# Mutational analysis of a minibinder against bacterial gluconokinase

The target was a bacterial gluconokinase, with the sequence: MSAQHIVIMGVSGSGKSTVGALLAPLLGIDYRDGDDMHPQENIDKMAQGIALNDKDRWPWLESIGSWLAQQPDGAIVGCSALKRSYRDLIRSHCNTVIFVHVHGDFDTLYQRMNNRPGHFMPPTLLQSQWDTLEALSADEVGRVFDILDPPEKIAQQAASWIREVAVS

The starting minibinder had the sequence: SNFMNILLSEEEKEKFRKLMEKYGPIFDKVYGDFVKEVFGGSSLPPRSLTPEEFEELKERMKKYIPNYDADVEFALRNFLKMFFFQ

Backbone model:
């Protein structure tokens, strides 16, 4: 039986962690936030107000892929994974990884983030991530799920699709 | 974003949340205009702001936040860090 190795991708505020928390029990595996996997060097750099470049991201993305590959029962990692090159690097360390893209158009994302009580999502941050996002290519094993559906429905549909991919 | 859990203590998270409710829209407007002017587009800056660029941003913020203090600066610095987690 092949293990299920999943990255939930998408822009900040799209609901990756909510979908991940719902998907995990449906598949009987754990969810982990990929931001928790940064090496201390990256944490220190960001704490000092210094932006990460792609060279800083490479070891982090490698560790996500390597950690996933080492999970015998499978696992889910939340990681924005906005660029194809980031997804390729993860895949190079875990060739069975598949991507669940939690996605909405810009206006839908903006309205939802700004309608939440006690939350503020900077529109400039959303725009920056939106401009960075490279959609899943046809040759990538992954699927887009629309945030117009409730997160419970997204998790159920993702679980069904993931089981279909695992049988292939 | 998980940056608050990674970079901020529990006390700092609550402080940041309250300040962002009050100043977040101003930070976003002024920073967005600053990025367009300094970096020539709507893209995220390719790097951290230099100390000189940060001081210029701070002076622009002061035009909208007359009681700019250390708490507001704390919030502004952490607002900028939100852009590092991609």
């Amino acid at each position: 039986m092949s293990a299920q190795h999943i990255v939930i991708m998408g822009v900040s505020g799209s609901g990756k962690s909510t979908v991940g928390a719902l998907l995990a029990p449906l598949l009987g595996i754990d969810y982990r936030d990929g931001d928790d996997m940064h090496p201390q060097e990256n944490i220190d750099k960001m704490a000092q107000g210094i932006a990460l470049n792609d060279k800083d991201r490479w070891p982090w993305l490698e560790s996500i892929g390597s950690w996933l590959a080492q999970q015998p029962d499978g696992a889910i990692v939340g990681c924005s994974a906005l660029k194809r090159s980031y997804r390729d690097l993860i895949r190079s360390h875990c060739n069975t990884v598949i991507f669940v893209h939690v996605h909405g158009d810009f206006d839908t994302l903006y309205q939802r983030m700004n309608n939440r009580p006690g939350h503020f999502m900077p529109p400039t941050l959303l725009q920056s991530q939106w401009d960075t996002l490279e959609a899943l290519s046809a040759d990538e094993v992954g699927r887009v799920f629309d945030i117009l559906d409730p997160p419970e429905k997204i998790a159920q549909q993702a679980a069904s699709w993931i089981r279909e991919v695992a049988v292939s | 974003s998980n940056f608050m859990n990674i970079l901020l203590s529990e006390e700092e998270k609550e402080k940041f949340r309250k300040l962002m409710e009050k100043y977040g829209p101003i930070f976003d407007k002024v920073y967005g205009d600053f990025v367009k002017e300094v970096f020539g587009g709507s893209s995220l800056p390719p790097r951290s702001l230099t100390p000189e660029e940060f001081e210029e941003l701070k002076e622009r913020m002061k035009k909208y936040i007359p009681n700019y203090d250390a708490d507001v600066e704390f919030a502004l610095r952490n607002f900028l860090k939100m852009f590092f987690f991609q």

All structures and binding outcomes described here were predicted by computation rather than measured.

## 1. Positions 47, 83 and 84

The first design changed binder arginine 47 to isoleucine, phenylalanine 83 to methionine and phenylalanine 84 to leucine. It ranked higher than the starting sequence and became the reference, the best design so far, on which further mutations were made.

In helix 4, Met83 kept the contacts with target Thr124 and Leu125 and added Pro122, perhaps because its flexible side chain fitted this surface better than a ring. Leu84 still lay against target Gly49, Ile50 and Ala51, though not against Met46 in this model. Loop residue 47 lost a marginal contact with target Ala51. No single mutation could be credited with the gain.

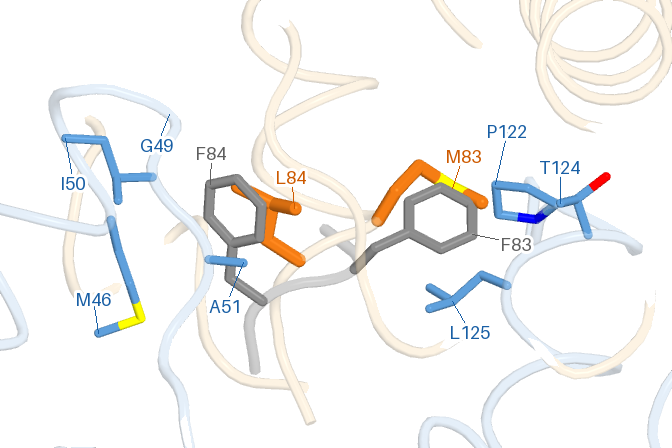
Phenylalanine 83 to methionine and phenylalanine 84 to leucine, with old side chains in gray, new ones in orange and target residues, including Met46, Ile50, Pro122 and Leu125, in blue. The close-ups each come from a single predicted structure, whose polar contacts are dashed; the description keeps to bonds found in a majority of the models.

## 2. Position 18

Mutating lysine 18 to arginine left the ranking essentially unchanged, and the reference was retained. Neither side chain at this helix 2 position made a lasting contact with the target, so exchanging one positive charge for another presumably mattered little.

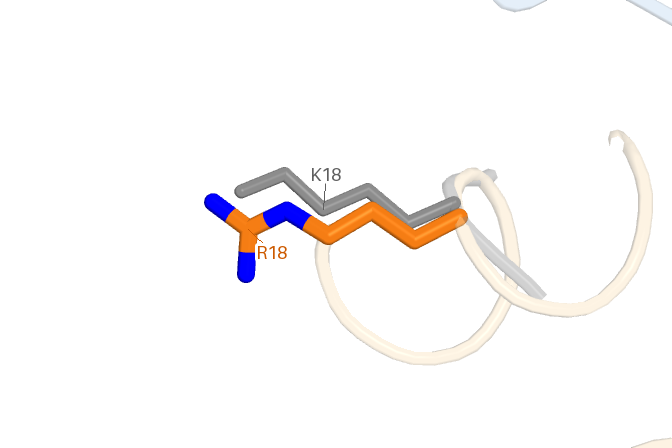
Lysine 18 to arginine, with no target residue near enough to be drawn.

## 3. Position 6

The mutation of isoleucine 6 to asparagine ranked higher and was carried forward. In helix 1, Ile6 had rested against target Asp35 and Ile43. Asn6 preserved the Ile43 contact and formed a hydrogen bond to the Asp35 backbone. Nearby, binder Phe3 gained packing against target Asp35 and His38, along with a hydrogen bond from its own backbone to Asp35. An amide probably suited this partly polar surface better than a branched hydrocarbon and helped the start of the helix settle.

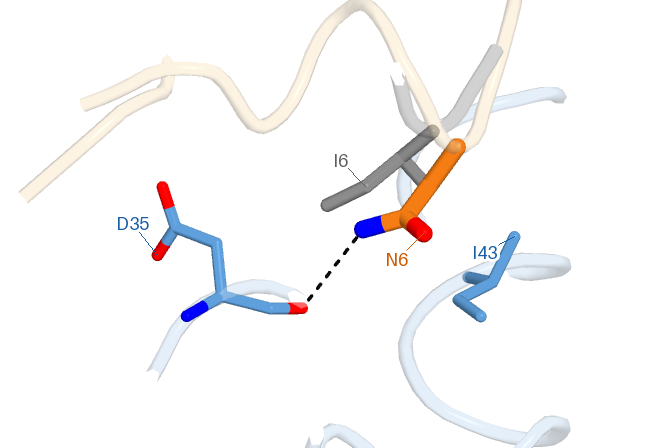
Isoleucine 6 to asparagine, beside target Asp35 and Ile43.

## 4. Position 28

Changing aspartate 28 to isoleucine gave a design that ranked far lower and was discarded. From helix 2, Asp28 had contacted target Phe120, Pro122, Pro123 and Thr124, hydrogen bonding to both the backbone and the side chain of Thr124. The mutant could not be placed reliably on the target, so its contacts were unknown. An isoleucine side chain cannot accept hydrogen bonds, which made loss of this polar anchor a likely cause.

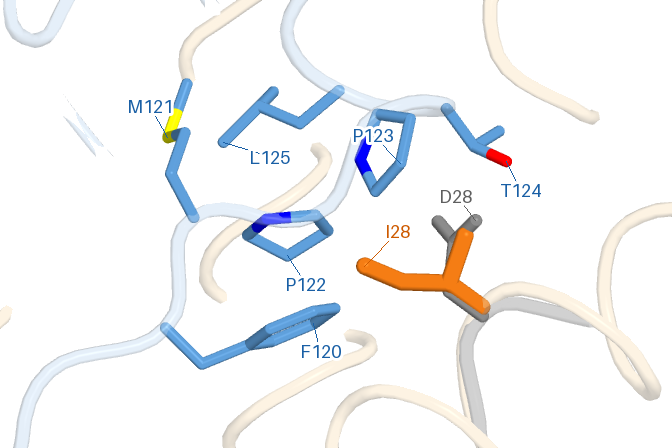
Aspartate 28 to isoleucine, superimposed on the reference pose beside target residues Phe120 through Leu125.

## 5. Position 17

A design mutating arginine 17 to phenylalanine ranked level with the reference and was not adopted. Arg17, in helix 2, had hydrogen bonded to the backbone of target Gly118 and leaned on His119, whereas Phe17 only grazed Gly118. Binder Asp28 also lost its contact with target Phe120. A new hydrogen bond from binder Glu21 to the Gly118 backbone may have offset these losses.

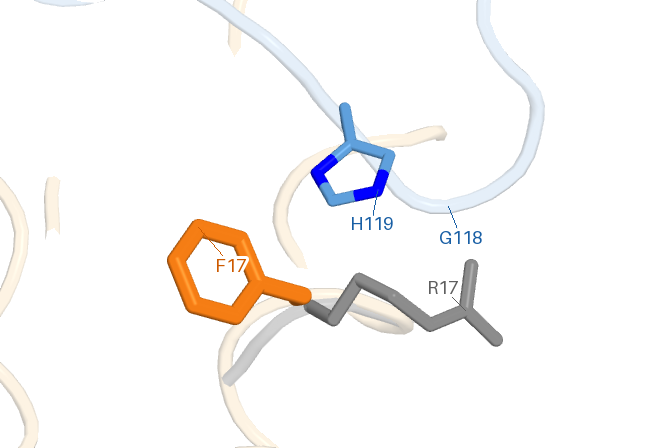
Arginine 17 to phenylalanine, near target Gly118 and His119.

## 6. Position 84

The ranking hardly moved on mutating leucine 84 to asparagine, so leucine stayed. In the current reference, Leu84 touched target Met46, Gly49, Ile50 and Ala51. Asn84 kept only the Ala51 packing but hydrogen bonded to the Gly49 backbone. Binder Leu44 and Pro45 gained contacts with the target helix bearing Thr124, Gln127 and Ser128, while binder Phe3, Met82 and Phe85 lost some of theirs. These exchanges appeared to cancel.

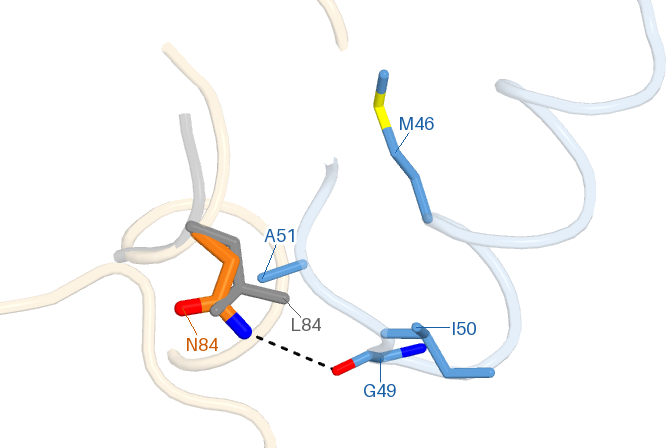
Leucine 84 to asparagine, with target Met46, Gly49, Ile50 and Ala51.

## 7. Position 43

Serine 43 to tyrosine made no appreciable difference to the rank and was not kept. The loop serine had no stable contact, whereas Tyr43 reached target Thr124, Gln127 and Ser128 and bonded to Ser128 through its backbone. The contacts did not explain why this larger interface brought no predicted benefit.

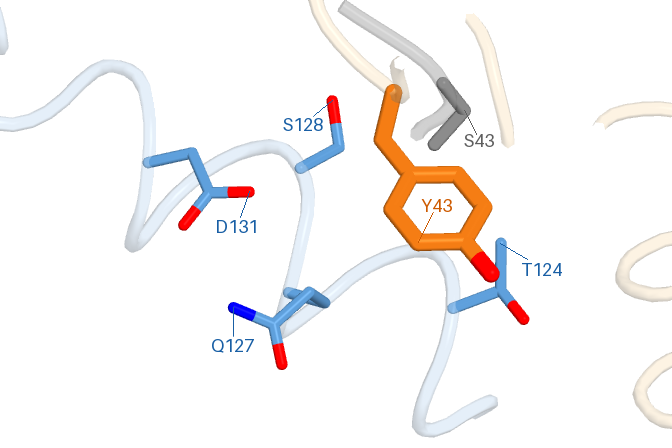
Serine 43 to tyrosine, alongside target Thr124, Gln127, Ser128 and Asp131.

## 8. Positions 3, 7 and 46

This design combined phenylalanine 3 to threonine, leucine 7 to valine and proline 46 to tryptophan. It ranked far below the reference and was set aside.

The Phe3 ring had covered target Asp35, His38, Ile43 and Met46. Thr3 added a side-chain hydrogen bond to Asp35 but packed only against Met46. Val7 preserved the contacts with target Met46 and Ala47, and loop residue 46 exchanged faint contacts with target Ala51 and Ser128 for packing against Arg57. Binder Met82, Leu84 and Phe85 also lost contacts. Removal of the aromatic ring or of the loop-stiffening proline could have been responsible, but the effects were not separated.

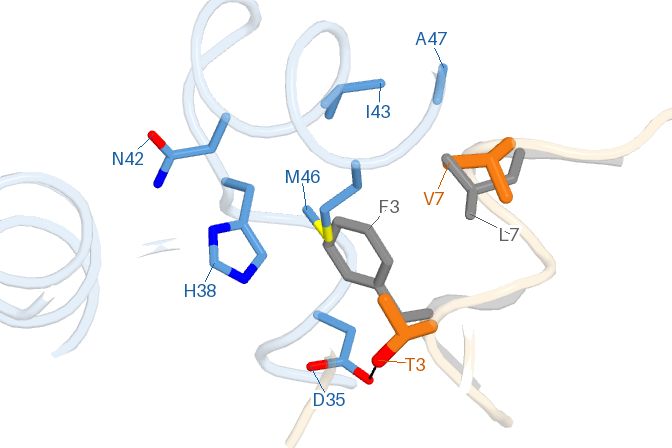
Phenylalanine 3 to threonine and leucine 7 to valine, with target residues including Asp35, His38, Ile43, Met46 and Ala47.

## 9. Position 81

With the mutation of lysine 81 to isoleucine, the design ranked higher and became the new reference. Lys81, in helix 4, had both packed against target Ala47 and hydrogen bonded to its backbone; Ile81 kept only the packing. Meanwhile, binder Pro45 gained a backbone hydrogen bond to target Ser128, and binder Pro46 settled against target Ala51. A compact nonpolar side chain may have been a better neighbour for alanine, and the closer approach of the loop may also have helped.

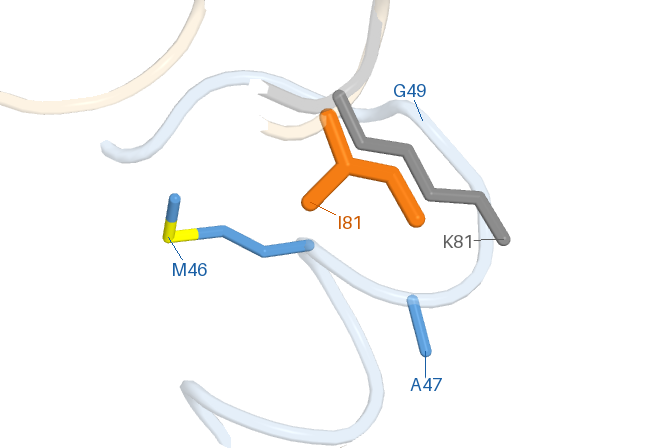
Lysine 81 to isoleucine, next to target Met46, Ala47 and Gly49.

## 10. Position 18

Lysine 18 to arginine, repeated on the new reference, again ranked about the same and was not retained. As before, neither residue engaged the target consistently.

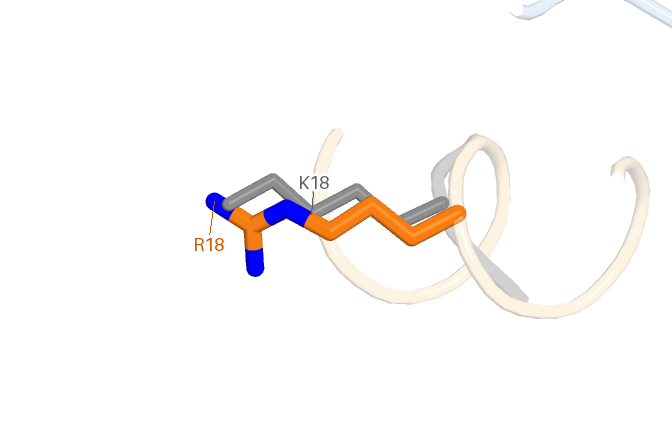
Lysine 18 to arginine, with no target residue within drawing distance.

## 11. Positions 7, 28 and 86

The mutations leucine 7 to methionine, aspartate 28 to phenylalanine and glutamine 86 to lysine were made together. The design ranked far lower, and the reference stood.

No dependable binding arrangement emerged. In the reference, Leu7 touched target Ala47, while the terminal Gln86 lay against target Arg57 and hydrogen bonded to Ser80 through its backbone and to Thr132 through its side chain. A lysine near Arg57 might have been repelled. However, replacing Asp28 alone had produced a similar result in design 4, which made that position the leading suspect.

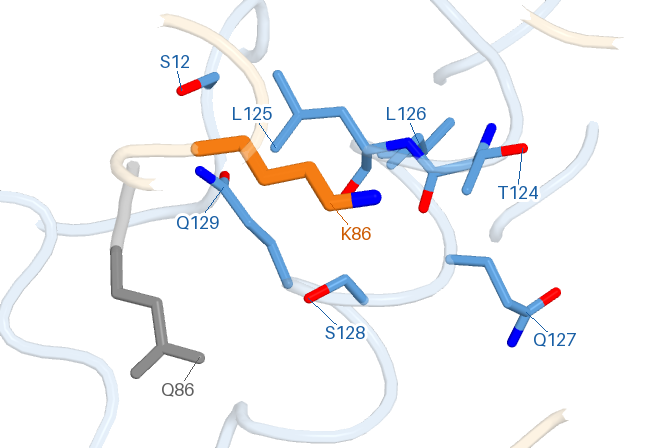
Glutamine 86 to lysine, superimposed on the reference pose, with target Ser12 and Thr124 through Gln129.

## 12. Position 28

Aspartate 28 to leucine ranked far lower than the reference and was rejected. Once more the binder's position on the target was uncertain. Leucine resembles aspartate in shape but lacks its carboxylate, which suggested that the site around target Thr124 required polar bonding as well as a side chain of suitable size.

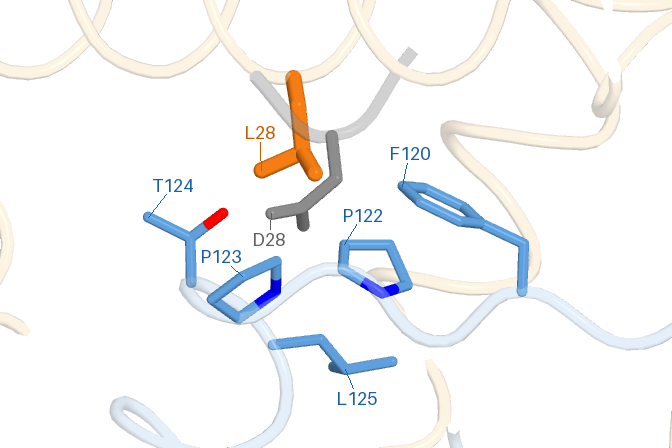
Aspartate 28 to leucine, with target Phe120 and Pro122 through Leu125.

## 13. Position 25

Mutating proline 25 to leucine sent the design far lower in rank, so proline was kept. Both residues contacted target Phe120, and the differences lay elsewhere in helix 2. Binder Arg17 shifted from target His119 to Gly118, while binder Met20 and Glu21 lost their contacts with target Pro122 and Gly118, respectively. Proline may have shaped the helix to follow this target loop, although these modest changes did not fully explain so large a drop.

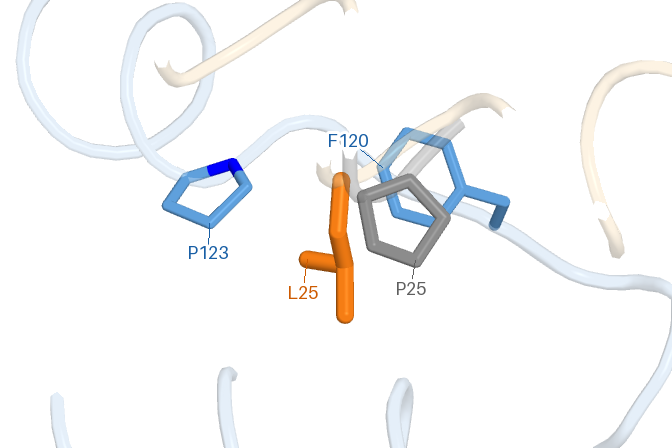
Proline 25 to leucine, near target Phe120 and Pro123.

## 14. Position 7

The change of leucine 7 to phenylalanine ranked on a par with the reference and was not carried forward. Either side chain reached from helix 1 to target Ala47. The larger ring found no new partner, and binder Leu84 lost its contact with target Met46 at no evident cost.

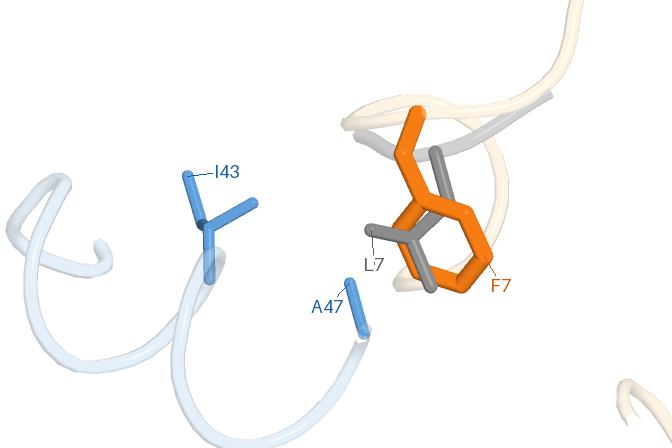
Leucine 7 to phenylalanine, beside target Ile43 and Ala47.

## 15. Positions 28, 46 and 83

A design carrying aspartate 28 to asparagine, proline 46 to valine and methionine 83 to phenylalanine ranked far lower and was dropped. Its modelled placement was too uncertain to assign contacts.

In the reference, Pro46 met target Ala51, and Met83 met target Pro122, Thr124 and Leu125. Phe83 had been compatible with a defined interface in the starting design, so it seemed an unlikely sole cause. Even a neutral amide may have been unable to replace the Asp28 carboxylate at Thr124, but the accompanying mutations left this unproven.

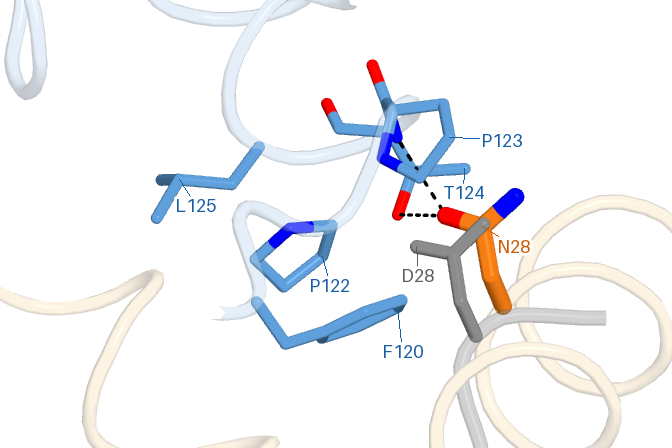
Aspartate 28 to asparagine, with target Phe120 and Pro122 through Leu125.

## 16. Positions 3, 21 and 44

Phenylalanine 3 to tyrosine, glutamate 21 to threonine and leucine 44 to asparagine together ranked far below the reference, and none was kept.

Tyr3 only brushed target Asp35, giving up the broad packing of Phe3, and binder Asn6 lost its bond to the Asp35 backbone. Thr21 replaced packing against target Gly118 with a hydrogen bond to its backbone. Asn44 left target Gln127 and Ser128 to bond with Thr132, while binder Pro45 lost its bond to target Ser128 and Pro46 its contact with Ala51. The new polar contacts apparently did not compensate for disturbing helix 1 and the loop, though no mutation could be singled out.

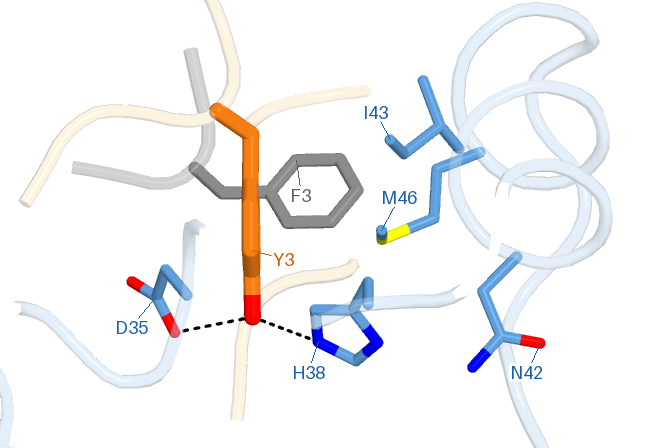
Phenylalanine 3 to tyrosine, with target Asp35, His38, Asn42, Ile43 and Met46.

## The best design and what the predictions favored

Design 9 was the best overall, ranking far higher than the start with a confidently predicted interface. It carried isoleucine 6 to asparagine, arginine 47 to isoleucine, lysine 81 to isoleucine, phenylalanine 83 to methionine and phenylalanine 84 to leucine.

Its sequence was: SNFMNNLLSEEEKEKFRKLMEKYGPIFDKVYGDFVKEVFGGSSLPPISLTPEEFEELKERMKKYIPNYDADVEFALRNFLIMMLFQ

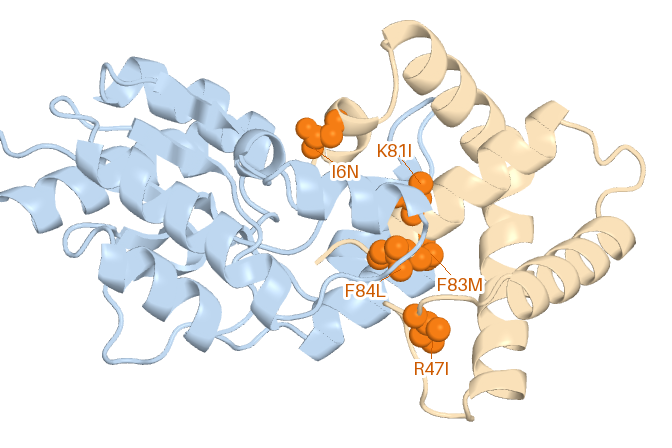
The final complex, with the target in pale blue, the binder in pale orange and side chains that differ from the start as orange spheres.

In binder helix 2, the predictions favored aspartate at position 28, hydrogen bonded to target Thr124, and proline at position 25 beside target Phe120. In helix 1, they favored a small amide at position 6, bonding to the backbone of target Asp35, and probably phenylalanine at position 3 against target His38, Ile43 and Met46. Helix 4 supplied a largely nonpolar face, with Ile81 on target Ala47, Met82 and Met83 on target Pro122 and Leu125, and Leu84 on the target loop from Gly49 to Ala51, where asparagine was also tolerated.

The clearest changes to avoid were nonpolar residues at binder position 28 and leucine at position 25. Replacements of Phe3, Leu44 and Pro46 were disfavored too, but were tested only in combinations. Aromatic residues at positions 7, 17 and 43, like arginine at position 18, offered no predicted gain in binding.